# Substitutions at an antibody interface with a thioesterase superfamily protein

The antibody Fv covered a surface of strands and adjoining loops on a thioesterase superfamily protein from Enterobacterales. Arginine and lysine side chains projected from this surface beside stretches of exposed backbone. All structures and binding effects described here were predicted by computation, not measured in a laboratory.

Target sequence: MRDASWRAEIERVVSFHDCDPMGVVWDGNYFRYFEVAREALLRSINYSYAEMSASGYVWPVVDTRVKYRLPLRCEEAIRVEASISEYENRLRIDYVIRNAAGQVTTKAHTLQVAFSASTQQMCFVSPDILLQRLGVSSLFVCSACC

Starting design: VH: QVQLQESGPGLVKPSETLSLTCTVSGFSMSSSDLHWVRQAPGKGLEWLGVISGSGSANYNTPFTSRLTISVDTSKNQFSLKLSSVTAADTAVYYCAREEGDELLHWGQGTLVTVSS VL: EIVLTQSPDFQSVTPKEKVTITCRASQSVKDYLHWYQQKPDQSPKLLIKHATELASGIPSRFSGSGSGTDFTLTINSLEAEDAATYYCQQDSKLPFTFGQGTKLEIK

Predicted complex (target, then binder):
């Protein structure tokens, strides 16, 4: 199993534009940090949004959960890590944000489910292309026999 | 299988440093947060702090001057040091692993008594 | 810090009865409230996560409800083995905090 190898990290400095009048990041702007880290992760497995579309699938985010355990402040350097924790029936990506002191400030995850452009249906078993890009083996024939 | 086990001296003298280890197996230390929680005899649970796999810690406010939590990946160990102890620090000390976003896996706990 | 206040502190109950334990938070924790069971000389064991979700391996007689500031743990048909102390805990913000505990004893 190679779950720990499916990760990417980005670094940012929190801009004034991201912050509310109290000088902390507004809750909504965290999703932009997650999106950038997610995109970097998907590129690292050669399954970017463009490649997802080319494979015949759209991967809408169907659920998000965020714990804002410590605030992020204007001008603070942060690191945003994204990693894949589930892939068989949905794509779950976990996020961790660390502040300049290295403390974990934020834990989150997104859930994405493949939507087939050809059938116009949600796929509750992830398409084989995702498993291929992750480098995992599929026992599709064995599962179908069972 | 995930396992956590606390160890250390059961008796510590007042004003000295309480030192404990949590030995872990069955999960990646680099991707897990480990928490320390204590419970005085007959009392409730008290959160002490957390350390990420990268070694960054956050401490409960009353303990910021006395508590150090650290990680040693070569030994599969997380450590707790609490300086300048008094009788009020007598408790069972637990390590607990945050899996996803819950404290799911707990050690069995170790009693530390602070007494002359 | 977020203070969690449980009620009651202690309850003596008859087997097969329904038991209700409450937890009130000093500010909203959304659904980031969890319930633990602790038997004498044992470590805490997770029962309910995120206010309502039954943890793996936990009997269905346990359930949780609530959100925001007011939460309830329910044991629908008490078994003798449920005699224990129960804690609510929040992880919405650091520091993590626990309720003071509710001890259940069997009559």

Residues were numbered sequentially along each chain, not by an antibody convention. The site comprised target residues R65 to L70, A101 to V104, and K107. Each mutant was made from the best design so far and compared with it.

## Around the target's lysines and arginines

Light-chain D91R replaced a CDR-L3 aspartate that formed salt bridges with target K67 and R69, lay against K67 and made a backbone hydrogen bond to R69. The substitution appeared to impair predicted binding severely. The mutant could not be placed reliably on the target, probably because a positive side chain now faced two positive residues. The aspartate was retained.

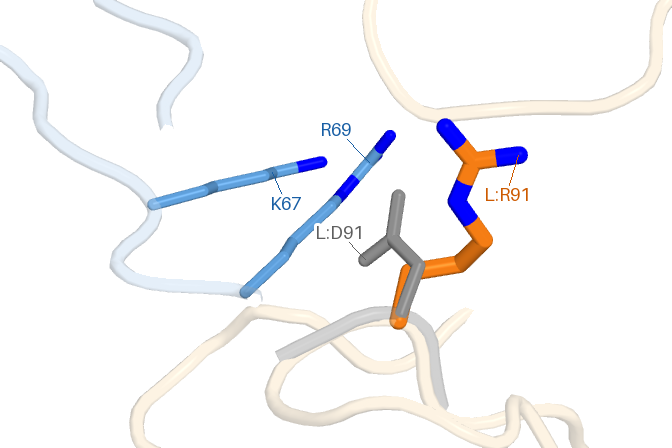
Light-chain D91R is overlaid on the earlier design's pose, with the old side chain in gray, the new one in orange and target K67 and R69 in blue. Dashes in these pictures mark polar contacts in a single prediction; a bond that most other predictions lack is treated as absent in the text.

Heavy-chain E102V changed a CDR-H3 glutamate that had no stable contact with the target. It seemed that valine here was favorable to predicted binding, and it was carried forward. The valine made no lasting contact either, but neighboring heavy-chain D101 gained a backbone hydrogen bond to target R69 and packing against target K107. The benefit was therefore probably indirect, through the way the loop sat.

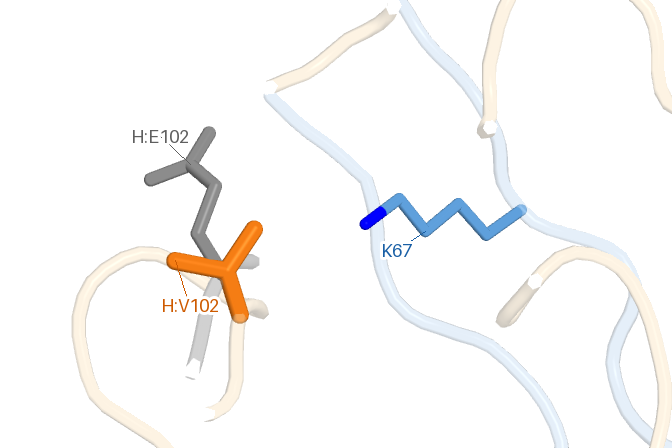
Heavy-chain E102V is shown with target K67.

Heavy-chain D33W put tryptophan in place of a CDR-H1 aspartate that formed a salt bridge with target K107. The modelled interaction lost much of its strength against the best design so far. No dependable binding arrangement emerged. Tryptophan cannot supply the negative charge, and its bulk may also have crowded the site.

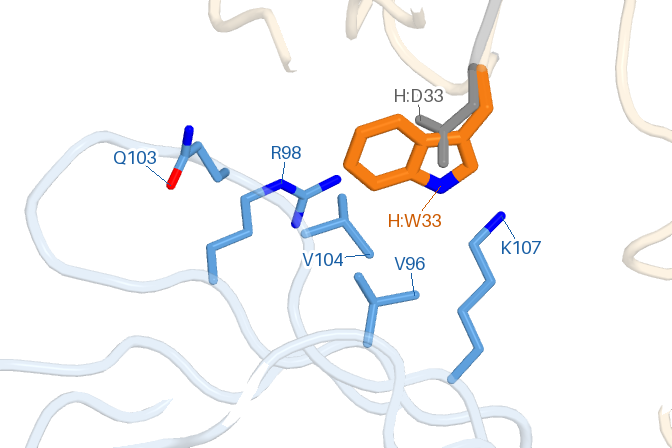
Heavy-chain D33W is overlaid on the earlier design's pose, with target V96, R98, Q103, V104 and K107.

Light-chain E53V altered a CDR-L2 glutamate that had paired with target R65 in the starting design but held no persistent contact in the best design so far. The substitution appeared to weaken predicted binding greatly, and the position of the Fv became uncertain. The immediate contacts did not explain so large a loss, although longer-range or intermittent attraction to R65 may have mattered.

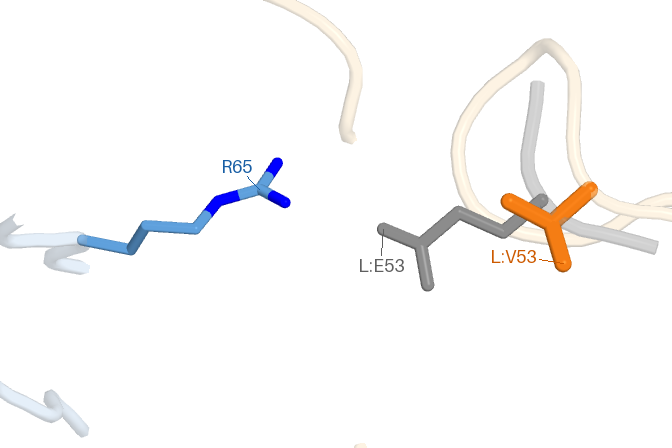
Light-chain E53V is shown with target R65.

Heavy-chain D33Y exchanged the aspartate paired with target K107 for tyrosine. This substitution seemed strongly unfavorable to computed binding, and the mutant had no well-defined placement. Tyrosine offers a hydroxyl group but, like tryptophan, is large and uncharged. The two mutants suggested a need for a compact acid here, without separating the effect of size from that of charge.

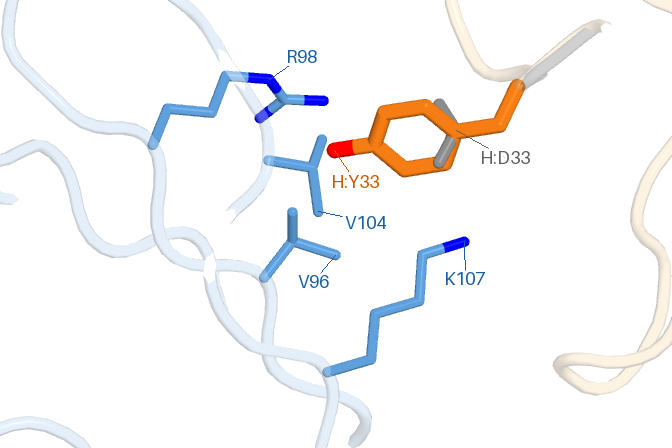
Heavy-chain D33Y is overlaid on the earlier design's pose, with target V96, R98, V104 and K107.

## The target loops at G102 and R69

Heavy-chain S56A removed the hydroxyl from a CDR-H2 serine that hydrogen-bonded to the backbone of target A101 and rested against G102. The predicted interaction gained strength over the best design so far, and the substitution was kept alongside heavy-chain E102V. Alanine gave up the hydrogen bond but packed against both target G102 and Q103. Close nonpolar contact may have been worth more here than a polar bond that had to compete with water.

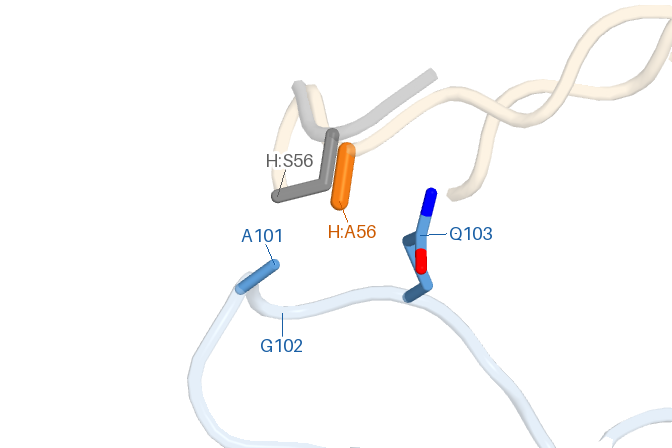
Heavy-chain S56A is shown with target A101, G102 and Q103.

Light-chain F96E introduced an acid in place of a CDR-L3 phenylalanine that lay against target R69. It appeared to impair modelled binding severely. The glutamate found no stable partner on the target. Heavy-chain D33 gained a salt bridge with R69, but heavy-chain A57 lost its backbone hydrogen bond to target Q103, and heavy-chain D101 lost its backbone hydrogen bond to R69 and its packing against target K107. The ring probably helped position the arginine and the surrounding loops in a way that an opposite charge could not.

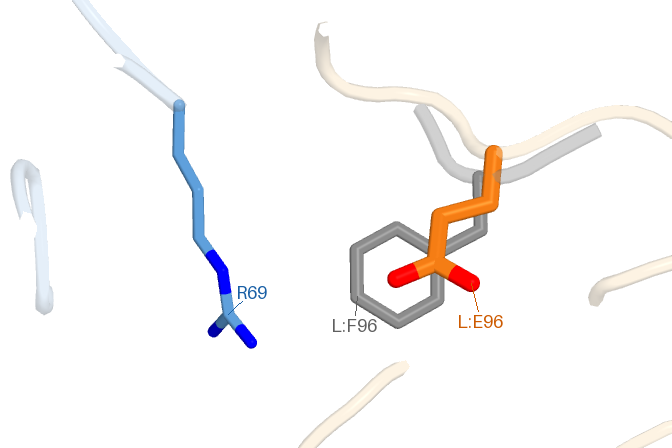
Light-chain F96E is shown with target R69.

Light-chain F96Y added a hydroxyl to the same ring beside target R69. It seemed that tyrosine was highly unfavorable to predicted binding, and no reliable complex was obtained. An aromatic ring alone was thus insufficient. Together with the glutamate mutant, this suggested a snug site with little tolerance for an added polar group.

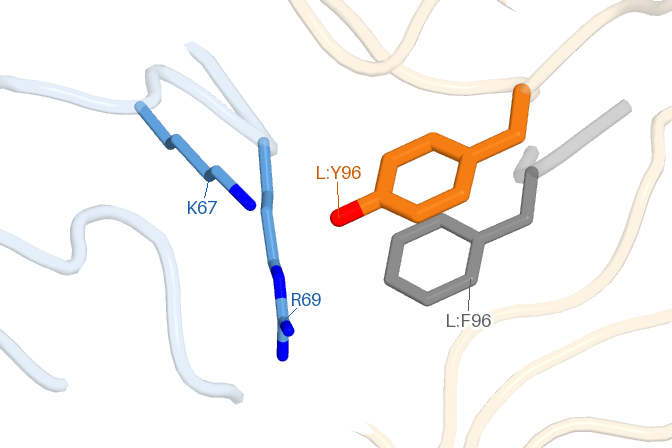
Light-chain F96Y is shown with target K67 and R69.

Light-chain L94V shortened a CDR-L3 leucine that contacted target L70 and shared a backbone-to-backbone hydrogen bond with target R69. The computed interaction was far weaker than that of the best design so far, with no clear placement of the mutant. Valine branches closer to the backbone, so it may have fallen short of L70 or disturbed the geometry of that hydrogen bond.

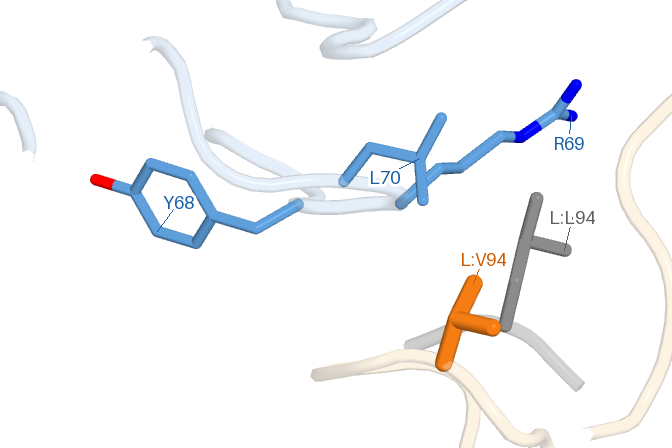
Light-chain L94V is shown with target Y68, R69 and L70.

## The target strand at V66

Light-chain Y32Q replaced a CDR-L1 tyrosine that lay across target R65, V66 and K67 and hydrogen-bonded to the V66 backbone. The substitution appeared to improve predicted binding and was carried forward. Glutamine preserved the hydrogen bond and the packing against K67. Elsewhere, light-chain K30 gained a hydrogen bond to the target V66 backbone, heavy-chain G100 a backbone hydrogen bond to target K107, and heavy-chain D101 a salt bridge with target K67. The slimmer, more flexible side chain may have let both chains settle against the target.

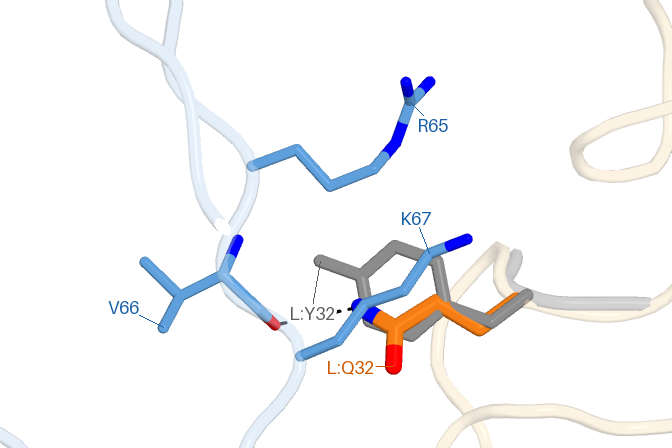
Light-chain Y32Q is shown with target R65, V66 and K67.

## The heavy-chain side of the interface

Heavy-chain N58S shortened a CDR-H2 asparagine that only grazed target L70 and Q103. The change seemed inconsequential for predicted binding and was not adopted. Serine formed a hydrogen bond to Q103, and light-chain L94 gained packing against target R69. The new bond may have done little more than replace one with water.

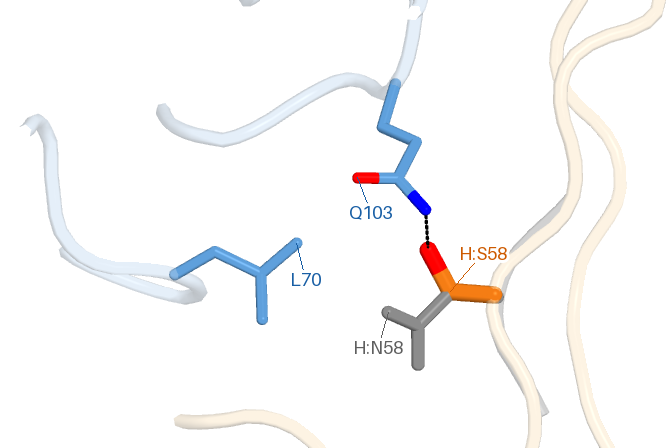
Heavy-chain N58S is shown with target L70 and Q103.

Heavy-chain S52Y enlarged a CDR-H2 serine that made marginal contact with target G102 and V104. The modelled interaction kept about the strength of the best design so far, and serine was retained. Tyrosine packed against target Q103 and V104, while heavy-chain S54 and N58 gained packing against target G102 and Q103, respectively. In CDR-H3, heavy-chain D101 switched its salt bridge from target K67 to K107, and K107 lost its packing with heavy-chain E98 and its hydrogen bond with the heavy-chain G100 backbone. Gains in one loop apparently offset losses in the other.

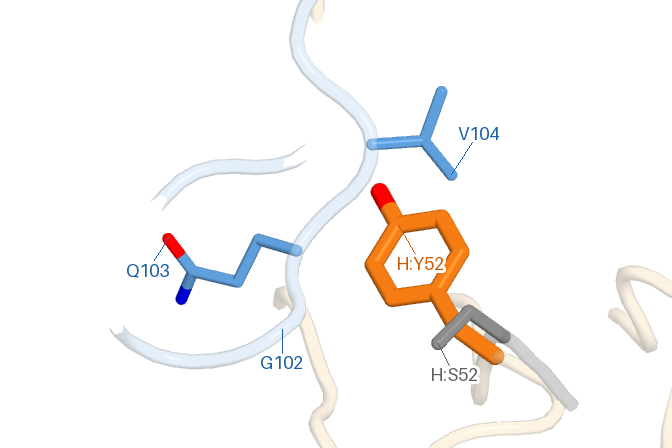
Heavy-chain S52Y is shown with target G102, Q103 and V104.

Heavy-chain E98Q converted to an amide a CDR-H3 glutamate that formed salt bridges with target R69 and K107 and lay against K107. It appeared to reduce predicted binding sharply, leaving no trustworthy arrangement of the complex. Because glutamine is nearly the same size as glutamate, the missing charge was the likely cause.

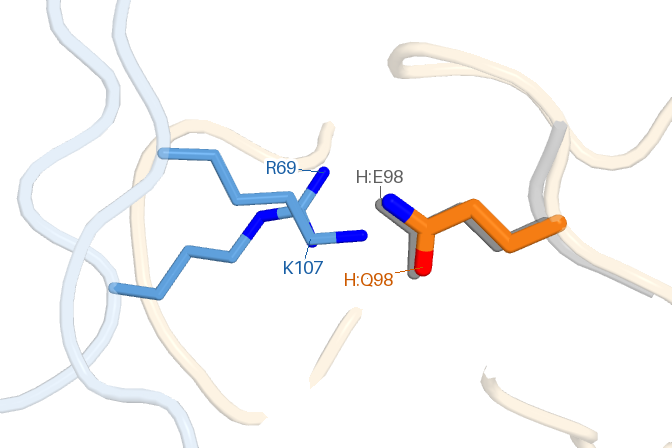
Heavy-chain E98Q is overlaid on the earlier design's pose, with target R69 and K107.

Heavy-chain A56V enlarged the alanine that rested against target G102 and Q103. It seemed that valine made little difference to computed binding, so alanine stayed. Valine touched the same residues, while heavy-chain A57 lost its backbone hydrogen bond to Q103. The position apparently accepted either small nonpolar side chain, with no benefit from the extra bulk.

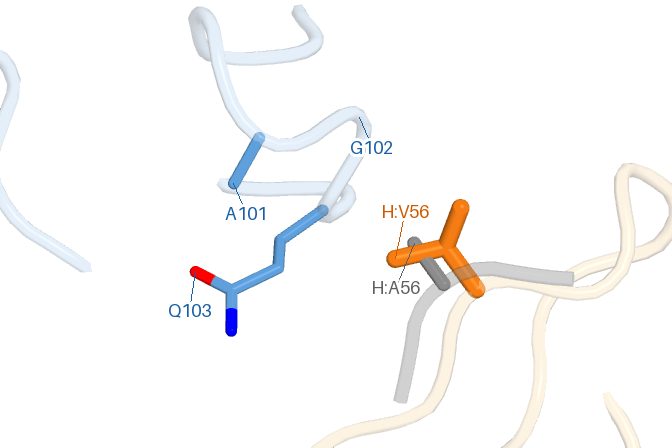
Heavy-chain A56V is shown with target A101, G102 and Q103.

## The interface as a whole

The best design overall combined heavy-chain S56A/E102V with light-chain Y32Q. It was predicted to bind far better than the starting design, and its interface was modelled with confidence.

Final design: VH: QVQLQESGPGLVKPSETLSLTCTVSGFSMSSSDLHWVRQAPGKGLEWLGVISGSGAANYNTPFTSRLTISVDTSKNQFSLKLSSVTAADTAVYYCAREEGDVLLHWGQGTLVTVSS VL: EIVLTQSPDFQSVTPKEKVTITCRASQSVKDQLHWYQQKPDQSPKLLIKHATELASGIPSRFSGSGSGTDFTLTINSLEAEDAATYYCQQDSKLPFTFGQGTKLEIK

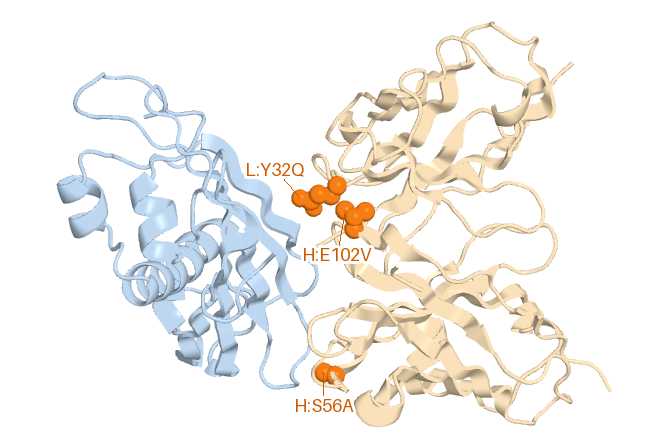
The final complex is shown with the target in pale blue, the Fv in pale orange and the side chains that differ from the start as orange spheres.

The predictions favored a binder that met the target's positive side chains with well-placed acids: light-chain D91 for target K67 and R69, heavy-chain E98 for R69 and K107, and heavy-chain D33 for K107. They also favored keeping light-chain E53, which paired with target R65 in the final design. Around target R69 and L70, they called for closely fitting nonpolar residues, namely phenylalanine at light-chain 96 and leucine at light-chain 94.

Beside these anchors, the predictions preferred glutamine at light-chain 32 to bond with the target backbone, a small nonpolar residue at heavy-chain 56, and valine over glutamate at heavy-chain 102. Heavy-chain 52 and 58 tolerated the substitutions tried, without net gain. The changes to avoid were removing or reversing the anchoring charges, placing large aromatics at heavy-chain 33, and altering the CDR-L3 packing residues, even by substitutions that looked conservative.